Engineer: The target is a bacterial calcium-binding protein, or possibly one domain of it: MIDEAVVDCYNESEQAMGLFTMIEESLSLPFPITIFGVQVTVEAVRQNDTGEVVAVCTRGRERQNIPIVDLPLPTPRPKGAEWIEAYRRWARGR

The starting binder is a nanobody, numbered sequentially along its chain: QVQLVESGGGLVQAGGSLRLSCTASGYTSDIRLMAWYRQAPGKERELVAAILFGGYTFYADSVKGRFTISRDNTKNTVSLQMDSLKPEDTAVYYCNAMRIGPGDGEPEQFWGQGTQVTVSS

Backbone model:
């Protein structure tokens, strides 16, 4: 999975973009998560200014971008979540 | 395999301040989320504040502007600065930590034993 996402990538920035592209194409959105006993909705994924993949999370009127490496995934996980796992392994292993 | 040790609870007058601290020890790999919960007699346990590895924070509406959560990722320590304390803040405060591996569906949670905070009028 990681190798598939980073084919023809020369550096970490391009590798992160490749993994982001796979997540964006594959992840079924939106989906709920429970964090600290509070339900929030993951509405979208983005790359921030430093190239990190973030989840756009909402709760009522509040909106917060949370790095996807820090986001608990629900059980059962949404379709395409395997690409989130691939991104986390890549990000934590560098 | 993870132990959470809380400190800083006690008795304080309304309007006063306390600082709670909690340190995770043992196998602390991938502790990405830390939080404080509280439970008052006869009530359900509720989130007070939470902080992610990257510094993102959540607060219960009842404590916004009065409480501040912070963490030291190198020591796996989370702290809760509690200012302008009210009698309604009286509860047992529990430290919580969550391990989030890179894989799917398996966050582990760990809980401290709790520390009593009593706010007298």
């Amino acid at each position: 999975m990681i190798d598939e996402a980073v084919v023809d990538c020369y550096n970490e920035s391009e590798q992160a973009m490749g993994l982001f592209t796979m997540i964006e194409e594959s992840l079924s959105l939106p989906f709920p998560i429970t964090i600290f006993g509070v339900q929030v909705t993951v509405e979208a994924v983005r790359q921030n200014d430093t190239g990190e993949v973030v989840a756009v999370c909402t709760r009522g009127r509040e909106r917060q971008n949370i790095p996807i490496v820090d986001l608990p995934l629900p059980t059962p996980r949404p379709k395409g979540a395997e690409w989130i796992e691939a991104y986390r392994r890549w990000a934590r292993g560098r | 395999q993870v132990q959470l040790v809380e400190s800083g609870g006690g008795l304080v007058q309304a309007g006063g301040s306390l600082r709670l601290s909690c340190t995770a020890s043992g196998y602390t790999s991938d502790i990405r989320l830390m939080a404080w919960y509280r439970q008052a007699p006869g009530k359900e346990r509720e989130l007070v504040a939470a902080i992610l590895f990257g510094g993102y924070t959540f607060y219960a509406d009842s404590v916004k502007g009065r409480f501040t959560i912070s963490r030291d990722n190198t020591k796996n320590t989370v702290s809760l600065q509690m200012d302008s304390l009210k009698p309604e803040d009286t509860a047992v405060y529990y430290c919580n930590a969550m391990r989030i591996g890179p894989g799917d569906g398996e966050p582990e949670q760990f809980w401290g034993q709790g520390t009593q905070v009593t706010v007298s009028s």

Where does it sit?

Analyst: It spans strand, loop and helix. Binder L33, A35, Y37, L47 and A50 gather around target F36, while CDR3 reaches target P72, R77, R88 and R89. In CDR1, D30 and R32 form salt bridges with target R92 and D70, respectively. All structures and binding effects here come from computation, with nothing measured.

Engineer: What does Y56G in CDR2 do?

Analyst: It gives a predicted gain and becomes the working design. The tyrosine lay along target Q64 through P67 and hydrogen-bonded to the N65 backbone, whereas glycine makes no lasting contact. However, binder L33 and I100 now reach target D70, and binder P107 meets target P72. Removing the ring may let the other loops settle closer.

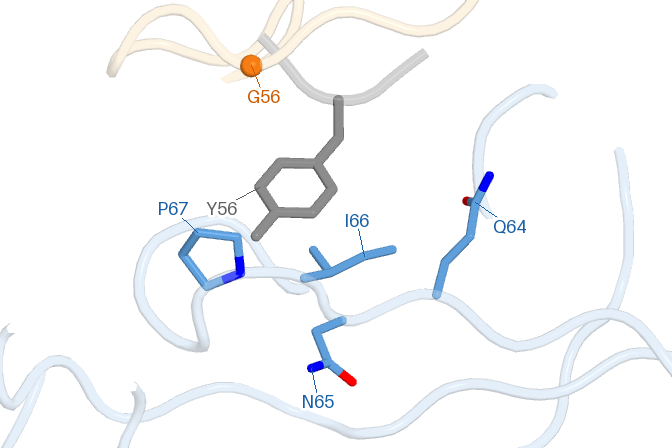
Y56G beside target Q64, N65, I66 and P67, with the old side chain gray, the new one orange and target residues blue. Each close-up shows one of several predicted models, with close polar atoms joined by dashes; some don't hold up in repeat predictions, and the text doesn't count them.

Engineer: And G105S in CDR3?

Analyst: Predicted affinity is essentially unchanged, so G105 stays. Glycine's backbone hydrogen-bonded to target R77. Serine rests against R77 and L73 and bonds to L73, backbone to backbone. Other CDR3 contacts appear, but binder L33 and I100 leave target D70, so the changes may cancel.

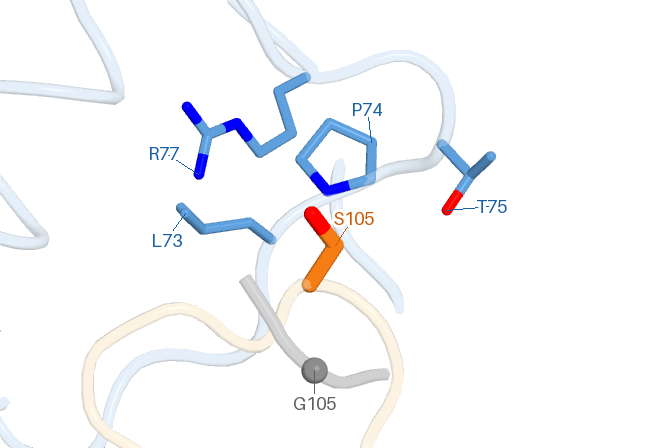
G105S near target L73, P74, T75 and R77, with the old binder laid onto the new pose.

Engineer: What about G103H, in the same loop?

Analyst: The modelled interaction gets weaker, and the edit is dropped. Histidine leans on target R89 but gives up glycine's backbone hydrogen bond to R77. A bulky side chain may disturb the turn that presents this backbone to the target.

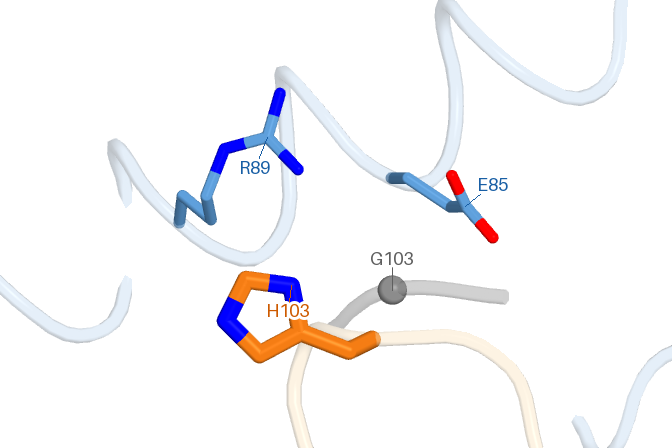
G103H with target E85 and R89.

Engineer: How does L52N in CDR2 fare?

Analyst: It brings a large predicted loss and is set aside. Leucine sat against target P67 and D70, and with asparagine no reliable binding arrangement emerges. The two are similar in size, which suggests that leucine's nonpolar surface is what matters here.

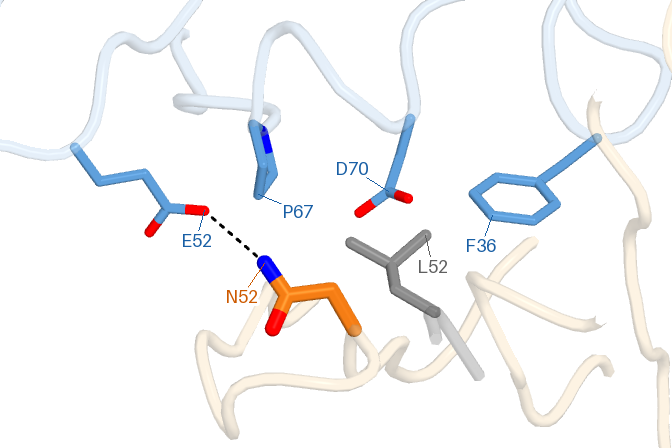
L52N among target F36, E52, P67 and D70.

Engineer: What happens with L33Y in CDR1?

Analyst: That variant is expected to be a weaker binder and is not kept. Leucine touched target I35, F36 and D70. Tyrosine adds a hydrogen bond to the D70 backbone but loses I35, while binder I100 and P107 come away from target D70 and P72. The larger ring may push CDR3 off its footing.

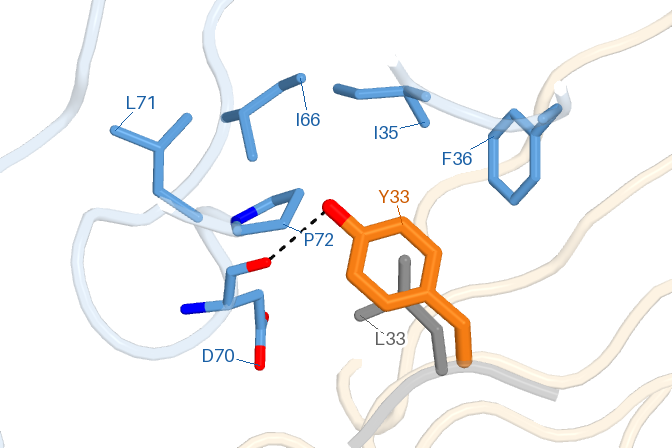
L33Y with target I35, F36, I66, D70, L71 and P72.

Engineer: Suppose R32G, F58H and G103A go in together, one in each CDR?

Analyst: The set is computed to be strongly unfavorable, so none is retained. Binder R32 formed a salt bridge with target D70, F58 lay against target F36 and Q64, and the G103 backbone bonded to target R77. The variant has no dependable pose, and the blame cannot be divided among the edits.

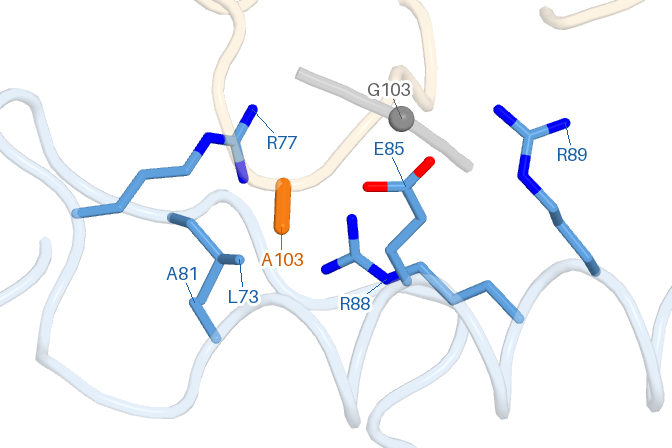
G103A near target L73, R77, A81, E85, R88 and R89, with the variant laid onto the earlier design's pose.

Engineer: And R32E alone?

Analyst: Predicted affinity is far lower, and arginine stays. Again the binder finds no convincing placement. Glutamate might seem to suit nearby target R92, but it would replace the salt bridge to target D70 with repulsion. That pairing with D70 probably outweighs the cost of having two arginines close together.

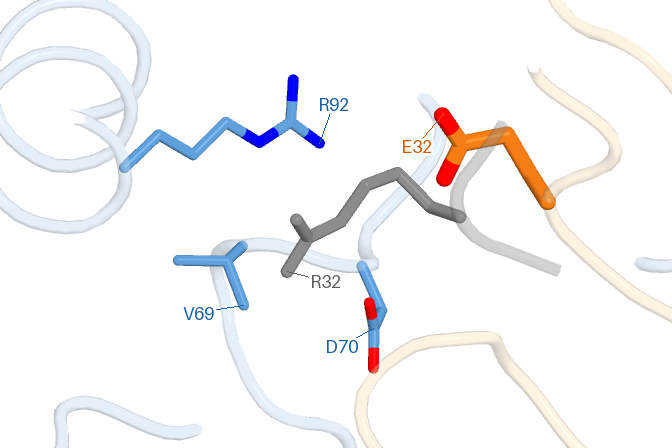
R32E with target V69, D70 and R92.

Engineer: What does L33I do?

Analyst: The modelled interaction gets stronger, and I33 joins the working design. Isoleucine keeps only target I35 from leucine's partners, letting go of F36 and D70, so the contacts do not explain the gain. Given the tyrosine result, a compact aliphatic side chain may simply fit best.

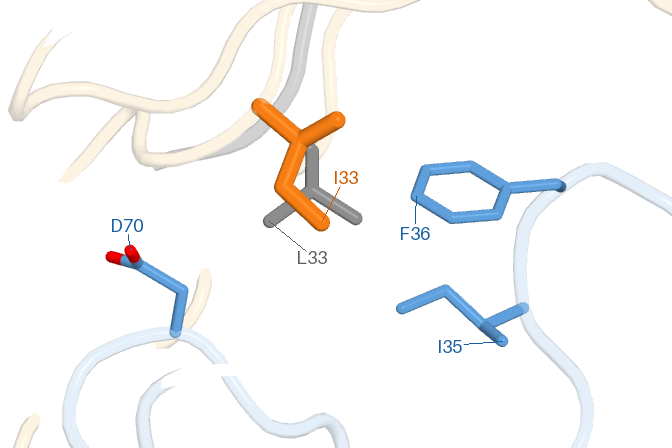
L33I beside target I35, F36 and D70.

Engineer: How about G101I in CDR3?

Analyst: That produces a large predicted loss, so glycine remains. G101 only grazed target R88 and R92, and isoleucine finds no consistent partner. Binder R32 also moves off target R92, and binder I33 off target I35. Glycine may be needed for the loop's shape, since it allows backbone angles that a branched residue resists.

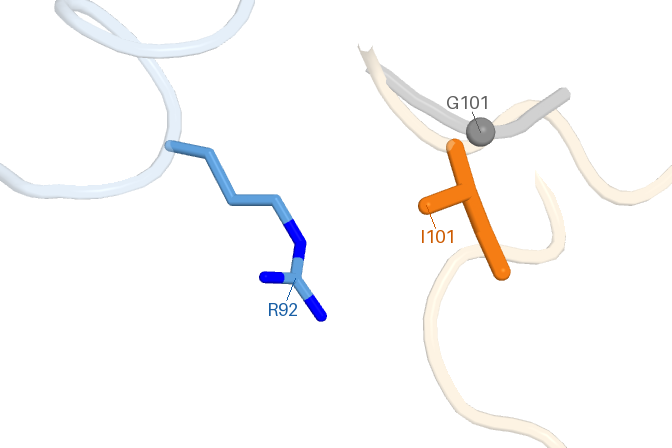
G101I near target R92.

Engineer: What comes of combining D30P, F58W and D104F?

Analyst: The variant is expected to be a much weaker binder and is discarded. Proline removes the salt bridge from binder D30 to target R92. Tryptophan keeps target F36 and trades Q64 for V40. Binder D104 hardly reached the target, whereas F104 nestles among L73, P74, R77, P78, A81, I84 and E85. That broad patch does not rescue the combination, and no single edit can be blamed.

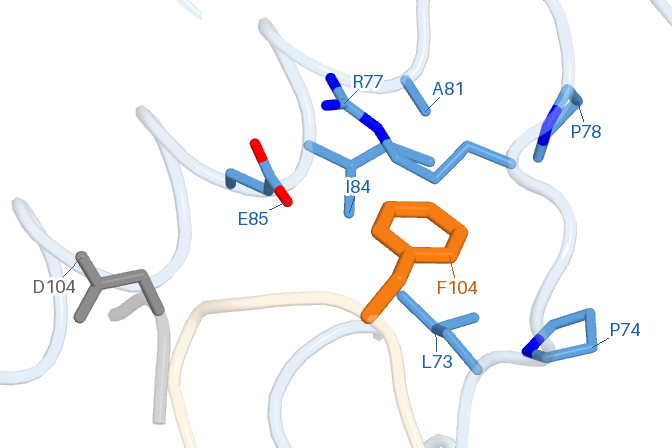
D104F among target L73, P74, R77, P78, A81, I84 and E85, with the old binder laid onto the new pose.

Engineer: And F58V with P102Q and P107N?

Analyst: Together they are computed to be favorable, and all three enter the working design. V58 keeps target F36 but releases Q64. P102 rested on target R88 and R89, while Q102 hydrogen-bonds to R92. N107 preserves the contact with target P72 and adds a hydrogen bond to the L73 backbone. The backbones of binder G103 and G105 also gain bonds to target E85 and R77, respectively. CDR3 seems better anchored, though this variant cannot apportion the credit.

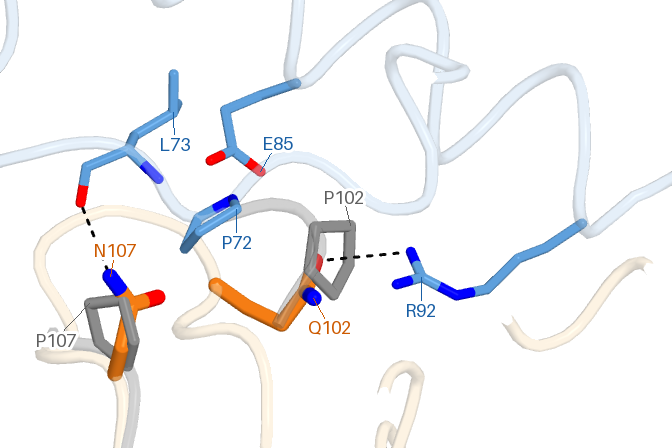
P102Q and P107N with target P72, L73, E85 and R92, with the old binder laid onto the new pose.

Engineer: What if N107P restores that proline?

Analyst: The modelled interaction gets much weaker, so N107 stays. Proline still touches target P72 but cannot donate a hydrogen bond to the L73 backbone. The bonds from binder Q102 to target R92 and from binder G103 to target E85 vanish too, suggesting that asparagine helps position the whole loop.

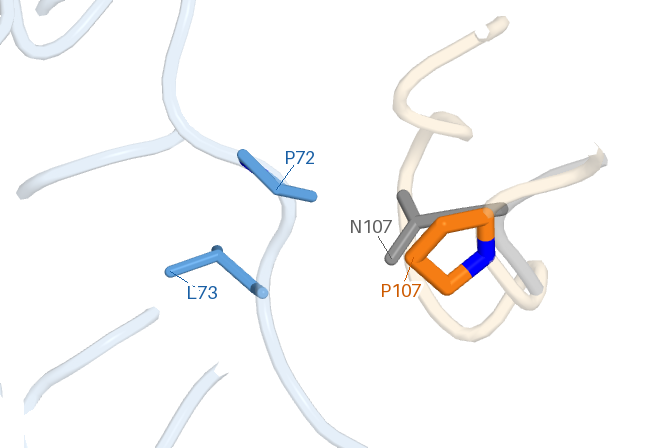
N107P beside target P72 and L73.

Engineer: And the other proline, through Q102P?

Analyst: Predicted affinity falls a long way, and Q102 is retained. Proline lies against target R89 in place of the hydrogen bond to R92. Binder I100 and G101 pick up backbone bonds, but G103 loses target E85 and G105 loses target R77. In this background, each amide appears necessary even with the other present.

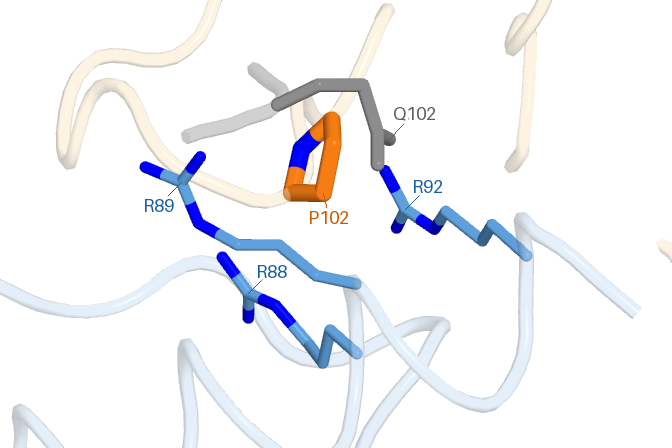
Q102P near target R88, R89 and R92, with the old binder laid onto the new pose.

Engineer: How do L52F, V58F and G103D fare as a set?

Analyst: They give a predicted loss and are not carried forward. F52 adds target I35 and I66 to leucine's F36 and D70, and F58 adds target R59. D103 keeps its backbone bonds and forms a salt bridge with target R89, but sits near the like-charged E85. Meanwhile, binder I33 leaves target I35, and binder Y37 loses a hydrogen bond to the target G37 backbone. Crowding or repulsion could be responsible.

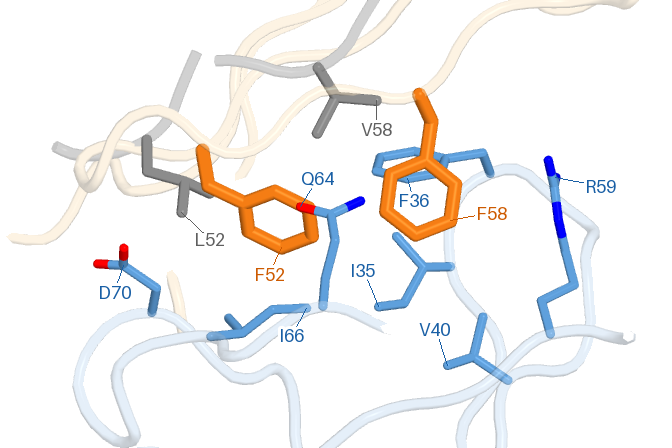
L52F and V58F with target I35, F36, V40, R59, Q64, I66 and D70.

Engineer: What does F53Y in CDR2 change?

Analyst: The modelled interaction holds about level, and F53 stays. Either ring merely brushes target D70, so the added hydroxyl seems to have little to work with.

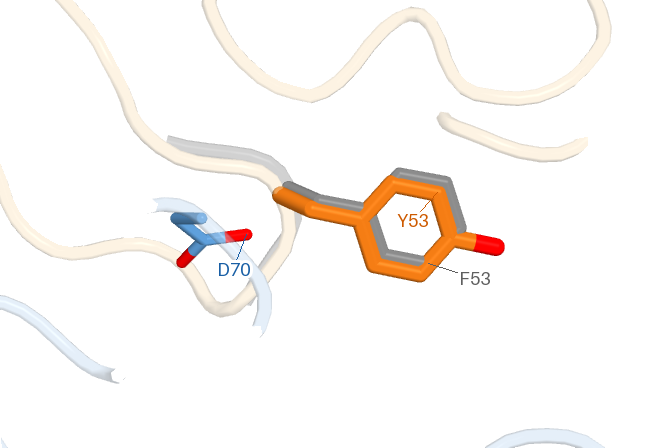
F53Y near target D70.

Engineer: And L52P with G105A and E106N?

Analyst: That combination is computed to be highly unfavorable and is left out. P52 keeps target D70 but loses F36. A105 retains the backbone bond to target R77, and N106 hydrogen-bonds to target T75, which glutamate scarcely reached. CDR2 gains backbone bonds, yet binder Y37 and Q102 lose their hydrogen bonds to target G37 and R92. Losing leucine is a plausible cause given L52N, but it is not isolated here.

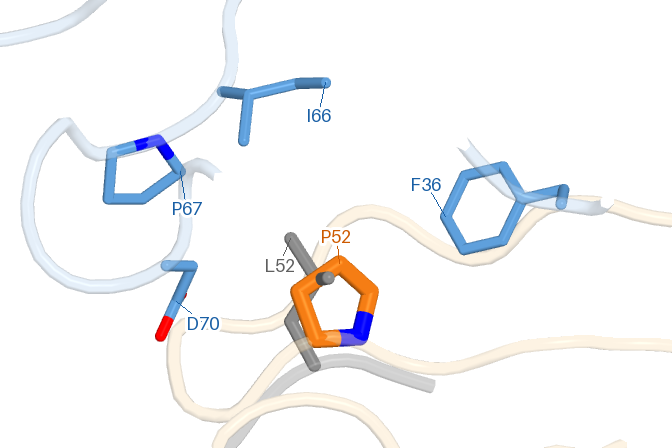
L52P with target F36, I66, P67 and D70.

Engineer: Which design comes out best overall?

Analyst: The one carrying L33I, Y56G, F58V, P102Q and P107N. It is expected to be a much stronger binder than the start, although its modelled interface is only moderately certain.

Its sequence is: QVQLVESGGGLVQAGGSLRLSCTASGYTSDIRIMAWYRQAPGKERELVAAILFGGGTVYADSVKGRFTISRDNTKNTVSLQMDSLKPEDTAVYYCNAMRIGQGDGENEQFWGQGTQVTVSS

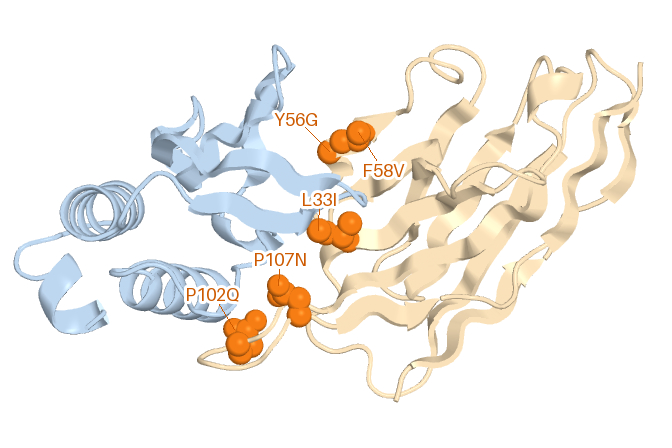
The whole final complex, with the target pale blue, the binder pale orange and side chains that differ from the start as orange spheres.

Engineer: So what does this target want from a binder?

Analyst: The predictions favor a largely nonpolar cradle for target F36, built from binder Y37, L47, A50, L52 and V58, with a compact I33 against target I35. They favor opposite charges across from target D70 and R92, supplied by binder R32 and D30, although D30 is never changed alone. In CDR3, binder M98 and I100 cover target P72, while the amides of Q102 and N107 hydrogen-bond to target R92 and the L73 backbone. Glycine suits binder positions 56, 101 and 103, and there is some latitude at 53 and 105.

They disfavor a negative charge at binder position 32, tyrosine at 33 or 56, a polar replacement for L52, bulk at 101 or 103, and proline at 102 or 107. Extra contacts alone are a poor guide, and the predictions favor side chains that leave the neighboring loops well seated.